Side-chain substitutions in a minibinder for an Actinomycetes protein

The target is a putative transcriptional regulatory protein from Actinomycetes.

Target sequence: MATQIAKALLDAPDFIRLGLMLALERRPTEPRARTMFLQVRAQAFGQLVENFREFTPGLTDAHAHQVATYAMAGADGLFIAKEVGGDAVDLVALFELHARAIYDMARRFVEERKKR

Starting binder: MKKKKKTSYSKKEEEYLDRLEKRFIKAYYSYGKKLAKKYGWDPDNPQETLAKYYVLLILGLVV

Here is the predicted structure of the unmutated complex.
């Protein structure tokens, strides 16, 4: 199961990598593929917001959006890090760390609000 | 006042970008069907399938 992320990277490098390239390479007339990728991301974002609110009782909608934004940005960055660093990057371990970090972030927002 | 040149991609750059788009569209449909089959999701809804998978990947739940 820990190898599923590495295997998914090998099976889906075109979707994630090409999607990020399409998102960043701006054109005077944007290709339909960029819209398709952004629609997937928008739906994923909505699901992330809902997951963080469900998993973290007391999390505000504003903080859930911040956590979801950070989570997606971090995942994007990890894919870029893997592309740049090749075999030196343990993507599976970093995604596991990323998941722990974003859950800890959500919990910390709630705890900080209780202390106010 | 000289207008900023909006977008003259070279022919090689246009060919590269067209190949990039074609590869993405191929992956969108084919990988979406593959993932839907693997996880028991709707193979005719690649947007939902890819979004679900992206969430699982980000949360580390496809471990």
């Amino acid at each position: 199961m820990a190898t599923q992320i590495a295997k998914a990277l090998l099976d889906a490098p075109d979707f994630i990598r090409l999607g990020l390239m399409l998102a960043l390479e701006r054109r005077p007339t944007e290709p339909r593929a960029r819209t398709m990728f952004l629609q997937v991301r928008a739906q994923a974002f909505g699901q992330l917001v809902e997951n963080f609110r469900e998993f973290t009782p007391g999390l505000t909608d504003a903080h859930a959006h911040q956590v979801a934004t950070y989570a997606m940005a971090g995942a994007d960055g990890l894919f870029i890090a893997k592309e740049v660093g090749g075999d030196a990057v343990d993507l599976v371990a970093l995604f596991e760390l990323h998941a722990r970090a974003i859950y800890d972030m959500a919990r910390r927002f709630v705890e900080e609000r209780k202390k106010r | 006042m000289k207008k900023k040149k909006k977008t003259s991609y070279s022919k090689k750059e246009e060919e590269y970008l067209d190949r990039l788009e074609k590869r993405f569209i191929k992956a969108y449909y084919s990988y979406g069907k593959k993932l839907a089959k693997k996880y028991g999701w709707d193979p005719d809804n690649p947007q939902e399938t890819l979004a679900k998978y992206y969430v699982l990947l980000i949360l580390g739940l496809v471990v």

Every structure and outcome described here is a computational prediction, and none is a measurement.

1. What does A27P/E48P do to the starting binder? Result: It ranks far lower, so the starting design remains the parent, the one on which substitutions are made. In the binder's first helix, A27 rests against target D14 and F15. P27 keeps only F15, and binder R23 loses its salt bridge to target D14. Position 48, in the second helix, only grazes target Q43 either way. Proline lacks a backbone NH for helical hydrogen bonding, so strain on the helices is a plausible cause.

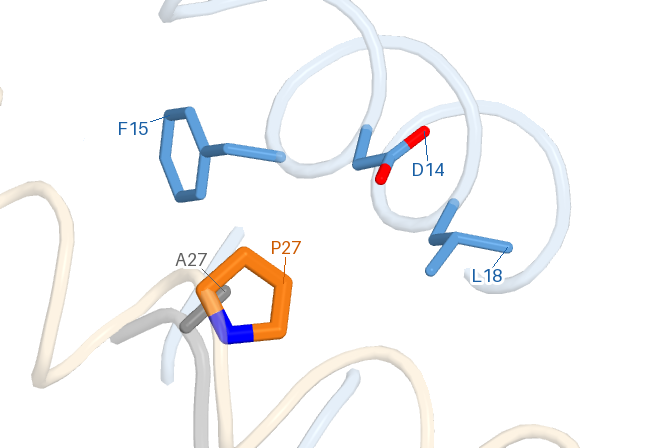
A27P beside target D14, F15 and L18, with the old side chain in gray, the new one in orange and target residues in blue. In every panel, a dashed line is a polar contact in that particular model; the text follows the consensus of the predictions, so the two can differ.

2. How does E48D/I58F compare with the parent? Result: It underperforms in silico. In the second helix, I58 sits against target L48, M72 and A75, and F58 adds A71. D48 gains a hydrogen bond to target Q43, but the salt bridge from binder K34 to target D11 disappears. The larger ring may shift the binder's seating, although either substitution could be responsible.

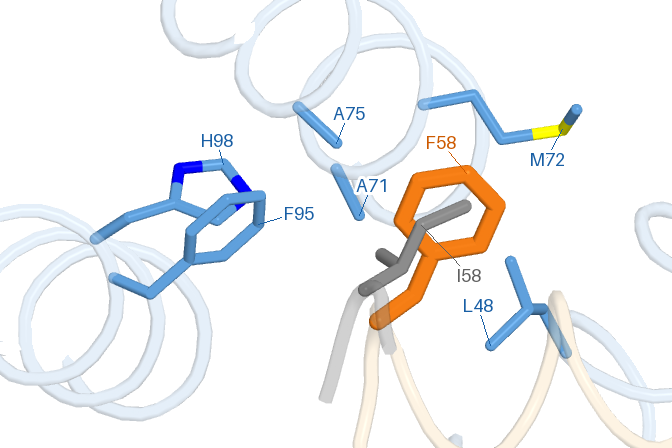
I58F among target L48, A71, M72 and A75.

3. What happens with E21S/Y29I/E48S? Result: The ranking is about the same, and the parent stays. In the first helix, E21 lies against target P31 and A33, which the shorter serine only skims. I29 gives up the tyrosine's contact with target M36, and position 48 remains marginal. These particular side chains appear dispensable, at least in this combination.

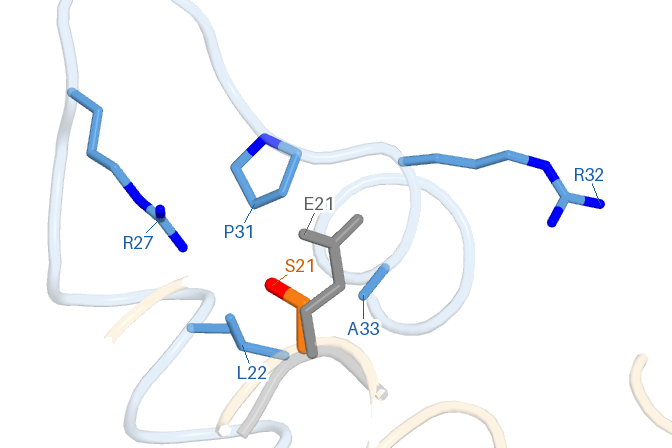
E21S near target L22, R27, P31 and A33.

4. How does E48D/L50V/V62M fare? Result: It is expected to be a weaker binder. V50, in the second helix, still meets target F15 and V40, and D48 again hydrogen-bonds to target Q43. In the binder's tail, V62 brushes target M1 and I5, whereas M62 has no lasting partner. Valine is shorter than leucine and less suited to a helix, which may matter, but the contacts show no clear cause.

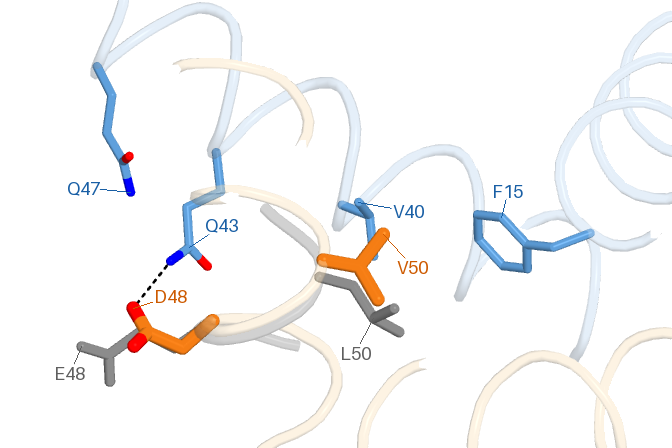
L50V and E48D with target F15, V40, Q43 and Q47.

5. What is the effect of F24Y/A51E? Result: The modelled interface deteriorates sharply. F24, on the first helix, occupies a hydrophobic pocket formed by target F15, L18, G19, L22, A33 and F37. Tyrosine keeps those neighbors but brings a hydroxyl among them. On the second helix, E51 trades alanine's contact with target A44 for V40 while staying against Q43. Both substitutions put polar groups near nonpolar surface, so the cost of shedding their water may explain the drop.

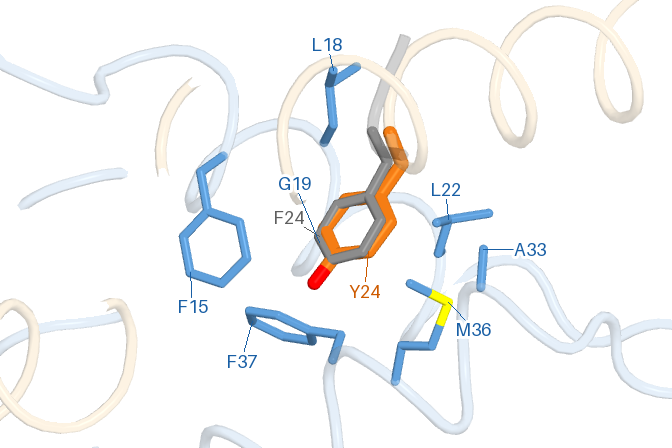
F24Y surrounded by target F15, L18, G19, L22, A33 and F37.

6. Where does R23Y/Y29V/K52S place? Result: It ranks lower than the parent. R23, on the first helix, forms a salt bridge with target D14 and leans on L18, though it also lies near the positive target R17. Tyrosine removes that like-charge pairing, but loses the bridge and hardly reaches L18. V29 leaves target M36, and position 52 stays peripheral. Since losing that M36 contact is tolerated in step 3, R23Y is the likelier cause.

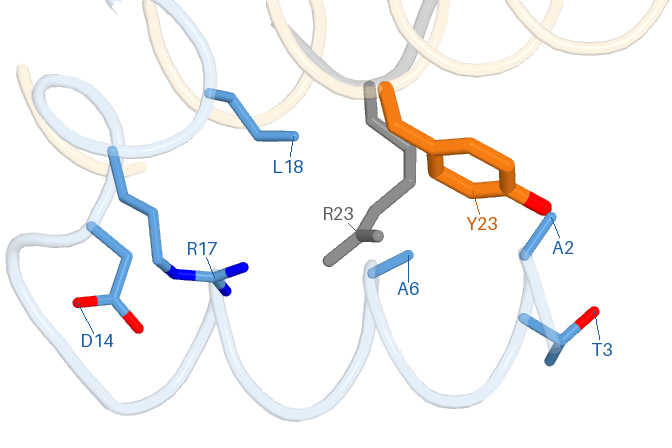
R23Y near target D14, R17 and L18.

7. What comes of Y16G/F24N/Q47R? Result: It underperforms in silico by a wide margin. The small, polar N24 loses target F15, G19 and F37 from the pocket. G16 gives up target M21 and may loosen the first helix. On the second helix, R47 lacks the hydrogen bond that Q47 makes to target Q43. The salt bridges to target D11 and D14 also go. An underfilled pocket is a reasonable suspect among these several losses.

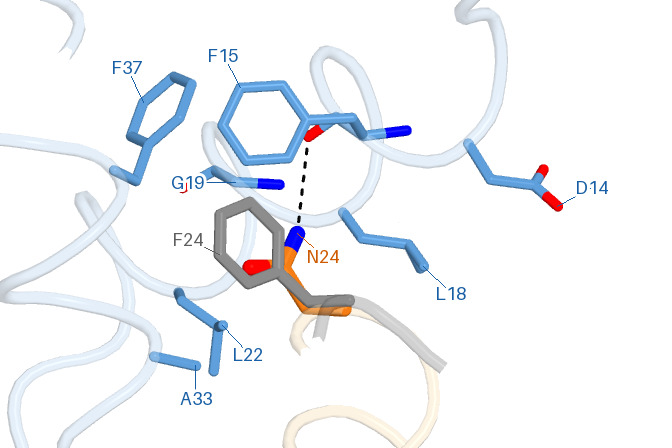
F24N with target F15, L18, G19, L22, A33 and F37.

8. How does the binder respond to L20Y/E21N/A51Y? Result: The modelled interface deteriorates. L20, on the first helix, touches target L18, M21 and L22, and tyrosine loses L22. N21 retains target P31 but not A33. Y51 extends to target V40, while binder Q47 loses its packing against target Q39 and V40. This suggests that a bulky residue at 51 crowds its neighbor, though the first-helix losses could matter as much.

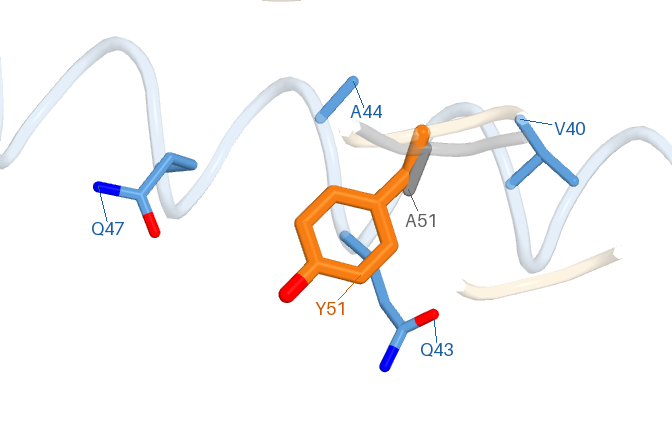
A51Y beside target V40, Q43, A44 and Q47.

9. What does Y9L/Y28S do? Result: It ranks far lower. In the parent, Y9 in the binder's opening loop hydrogen-bonds to target E25 and lies against R27, while Y28 on the first helix spans target F15 and M36. The variant cannot be placed reliably on the target, so its contacts are unknown. Leucine cannot make that hydrogen bond and serine cannot cover the surface of a ring, so either loss could contribute.

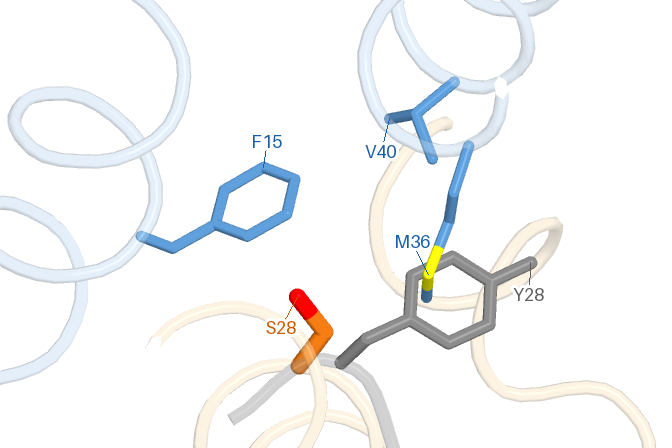
Y28S laid onto the parent's pose, with target F15, M36 and V40.

10. How does Y16W/A27I/Q47T compare? Result: It ranks about level with the parent, which is retained. W16 still touches target M21, and I27 still meets target D14 and F15. T47 lies against target Q39, V40 and Q43 without glutamine's hydrogen bond. Position 27 seems to have room for a larger side chain, and the bond to Q43 does not look essential.

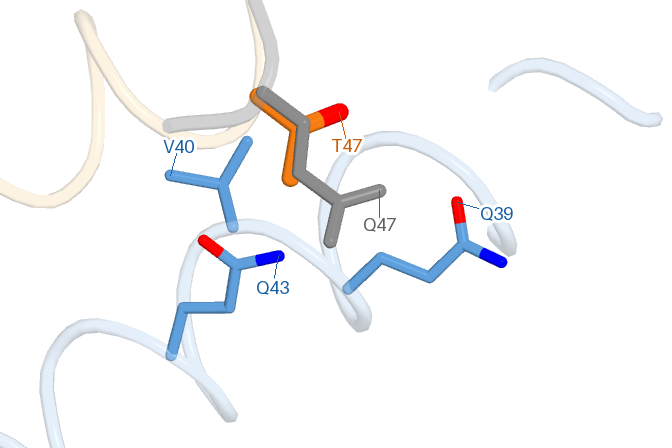
Q47T next to target Q39, V40 and Q43.

11. What follows from D18M/I25V? Result: The modelled interface is about as good as before, and neither substitution is kept. Both lie in the first helix. D18 only grazes target R27, and methionine finds no stable contact. Trimming I25 to valine preserves its contact with target M36 but drops A33, apparently at little cost.

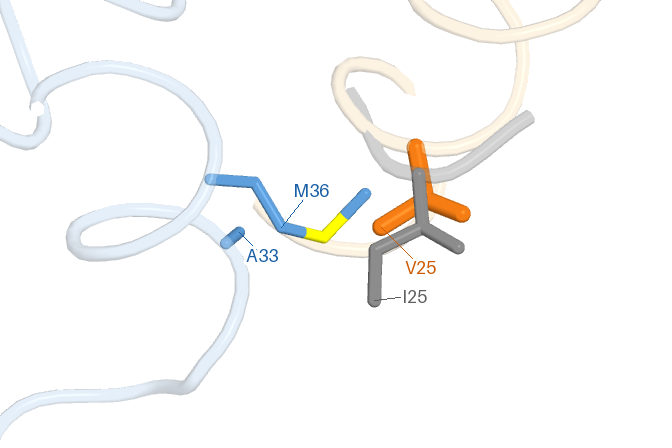
I25V with target A33 and M36.

12. Where does L20F/Y31F/Q47P land? Result: The variant is expected to be a weaker binder. F20 keeps leucine's partners and adds target R27. Farther along the first helix, F31 keeps target D11 and A12 and adds F15. P47, however, loses glutamine's hydrogen bond and packing, and only skims target V40 and Q43. That loss may outweigh the new aromatic contacts, but the three effects cannot be separated.

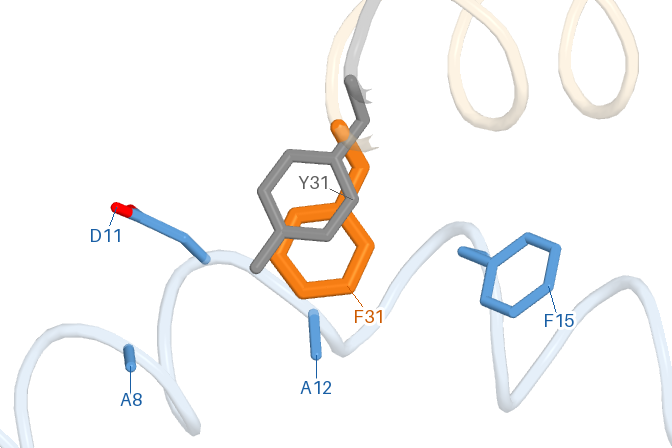
Y31F near target A8, D11, A12 and F15.

13. What is the outcome of L17A/Y53S/L59V? Result: The ranking is essentially unchanged, so the parent stands. A17, on the first helix, still touches target R27. On the second, S53 loses target A8, while V59 keeps target F52 and exchanges L48 and N51 for Y103. Binder E21 gains hydrogen bonds to the backbone of target R32 and A33, which may offset the lost packing. The bridge from binder K34 to target D11 vanishes, as in step 3, without an evident penalty.

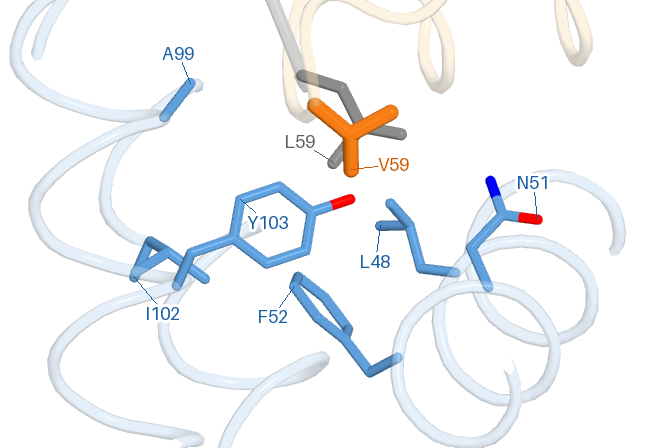
L59V among target L48, N51, F52 and Y103.

14. How does Y16F/Y29L perform? Result: It roughly matches the parent in silico and is not carried forward. Y16 touches target M21 and Y29 touches target M36, whereas neither replacement holds a consistent contact. Together with steps 3 and 10, this suggests that these two tyrosines contribute little.

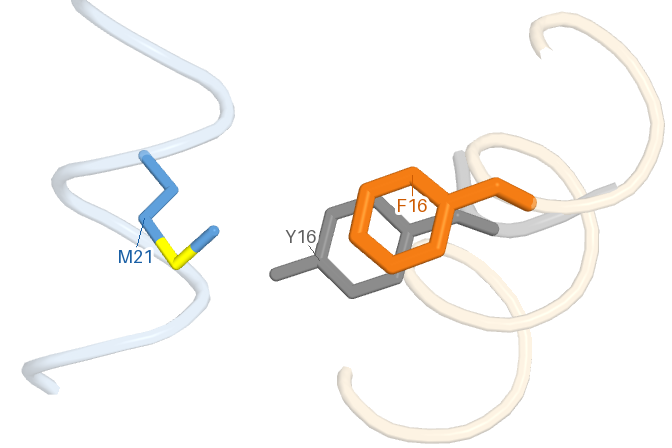
Y16F beside target M21.

15. What happens with E48R/L50P/Y54Q? Result: It is expected to be a much weaker binder. In the parent's second helix, L50 rests on target F15 and V40, and Y54 meets target I16, A44 and M72 while hydrogen-bonding to D76. E48 is scarcely involved. The variant has no dependable predicted placement. A proline within the helix and the loss of a large ring are both plausible causes.

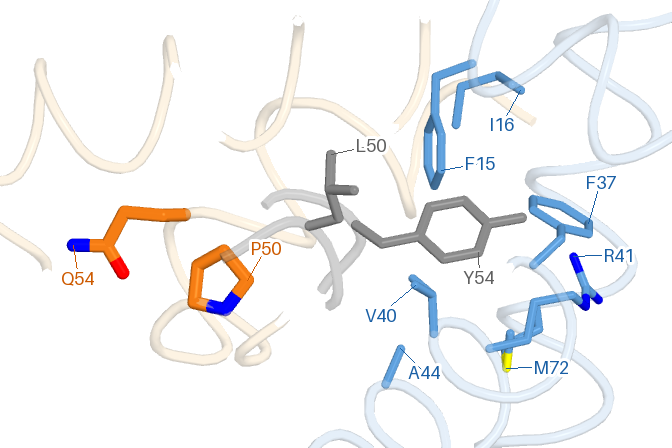
Y54Q and L50P laid onto the parent's pose, with target F15, I16, V40, A44 and M72.

16. How does E21P/K52L fare? Result: It ranks far below the parent. Binder E21 normally meets target P31 and A33, while K52 just brushes target Q47. The new complex is too uncertain to read contacts from. Because serine is tolerated at 21 in step 3, disruption of the first helix by proline is a better guess than loss of the glutamate, though K52L is not ruled out.

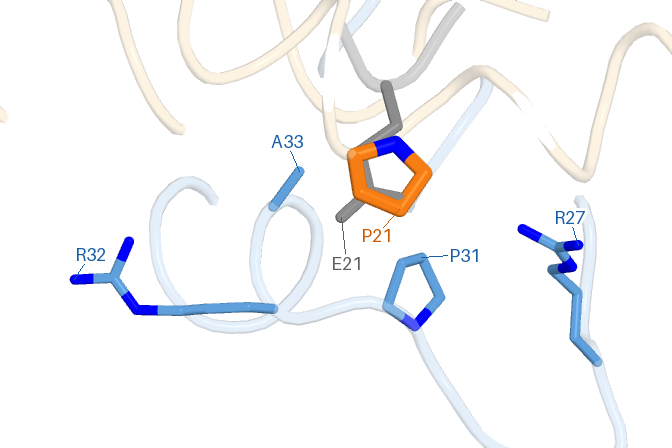
E21P laid onto the parent's pose, with target R27, P31, R32 and A33.

17. What is the effect of E48D/L50A? Result: The pair underperforms in silico. A50 still touches target F15 and V40, but offers much less hydrophobic surface than leucine. D48 once more hydrogen-bonds to target Q43. As in step 4, shrinking residue 50 may loosen the fit. Yet every variant carrying E48D ranks lower, so the aspartate could also be responsible.

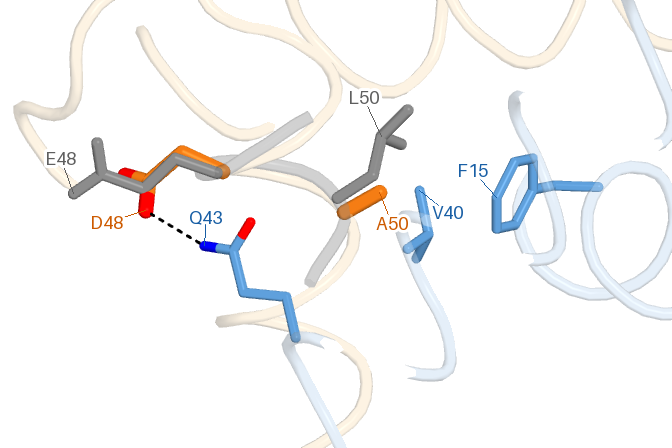
L50A and E48D with target F15, V40 and Q43.

18. Where does L20I/Y54F place? Result: It ranks higher and becomes the new parent. I20 keeps leucine's contacts with target L18, M21 and L22. F54 loses the hydrogen bond to target D76, leaves I16, A44 and M72, and meets target F79 instead. Without its hydroxyl, the ring may be free to settle into a more favorable hydrophobic position. The larger contact change is at 54, but neither substitution is tested alone.

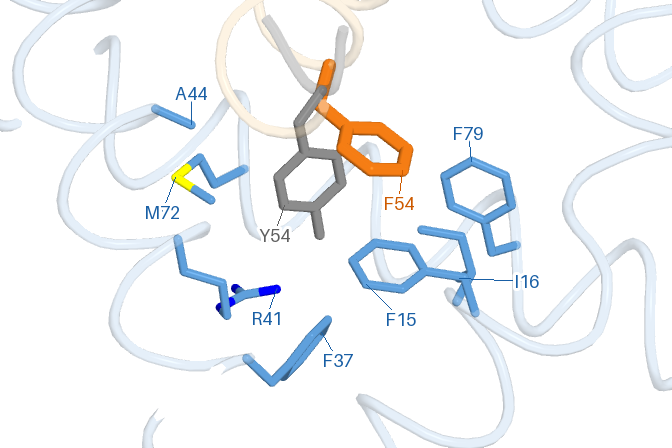
Y54F among target F15, I16, A44, M72 and F79.

19. What does L17Y/E21D/Y31F do to this parent? Result: It outperforms the parent in silico, and all three substitutions are kept. Y17 retains target R27 and adds packing and a hydrogen bond to E25, while binder Y9 loses its own bond to E25. D21 keeps target P31, leaves A33 and forms a salt bridge with R27. F31 stays against target A12 and F15, giving up D11 and the hydrogen bond that this parent's Y31 makes to the backbone of target A8. Binder I20 loses target M21 and L22. A better polar match to the target's charged loop may explain the gain. Y31F also appears in the lower-ranked step 12, so its own contribution is unclear.

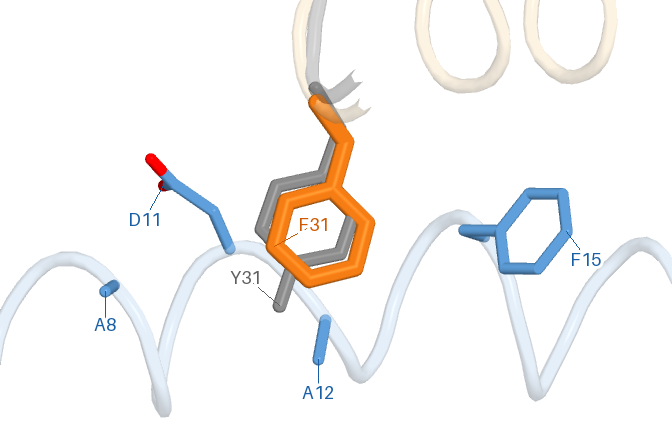
Y31F beside target A8, D11, A12 and F15.

The best design overall is L17Y/L20I/E21D/Y31F/Y54F, which combines steps 18 and 19. It ranks higher than the start, and its interface is predicted with confidence.

Final binder: MKKKKKTSYSKKEEEYYDRIDKRFIKAYYSFGKKLAKKYGWDPDNPQETLAKYFVLLILGLVV

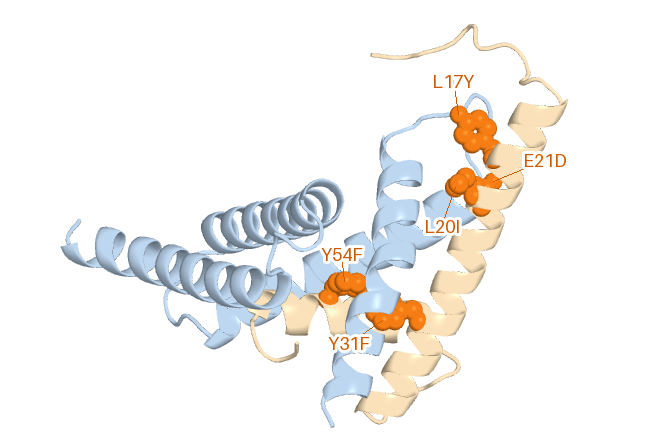
The final complex, with the target in pale blue, the binder in pale orange and side chains that differ from the start as orange spheres.

Against this target, the predictions favor two intact helices with a largely hydrophobic face. On the binder's first helix, F24 fills the pocket around target F15, L18, L22 and F37, and Y28 and F31 add rings against F15. On the second, L50 covers target F15 and V40, and F54 ends up against target F15, I16 and F79. Binder V55, I58 and L59 supply aliphatic packing around target L48.

Around that core, the predictions favor matched polar partners: binder R23 with target D14, binder D21 with target R27, and binder Y17 with target E25. Binder positions 16, 18, 25, 29 and 53 appear more forgiving, since each changes in a variant that holds its rank.

The predictions disfavor variants with proline in either helix, a more polar residue at 24, a small one at 28 or 50, a bulky or charged one at 51, or phenylalanine at 58. These preferences are inferred from combined substitutions, so none is established alone. An added hydrogen bond is also no guarantee: D48 gains one in variants that rank lower, while F54 and F31 give theirs up in variants that rank higher.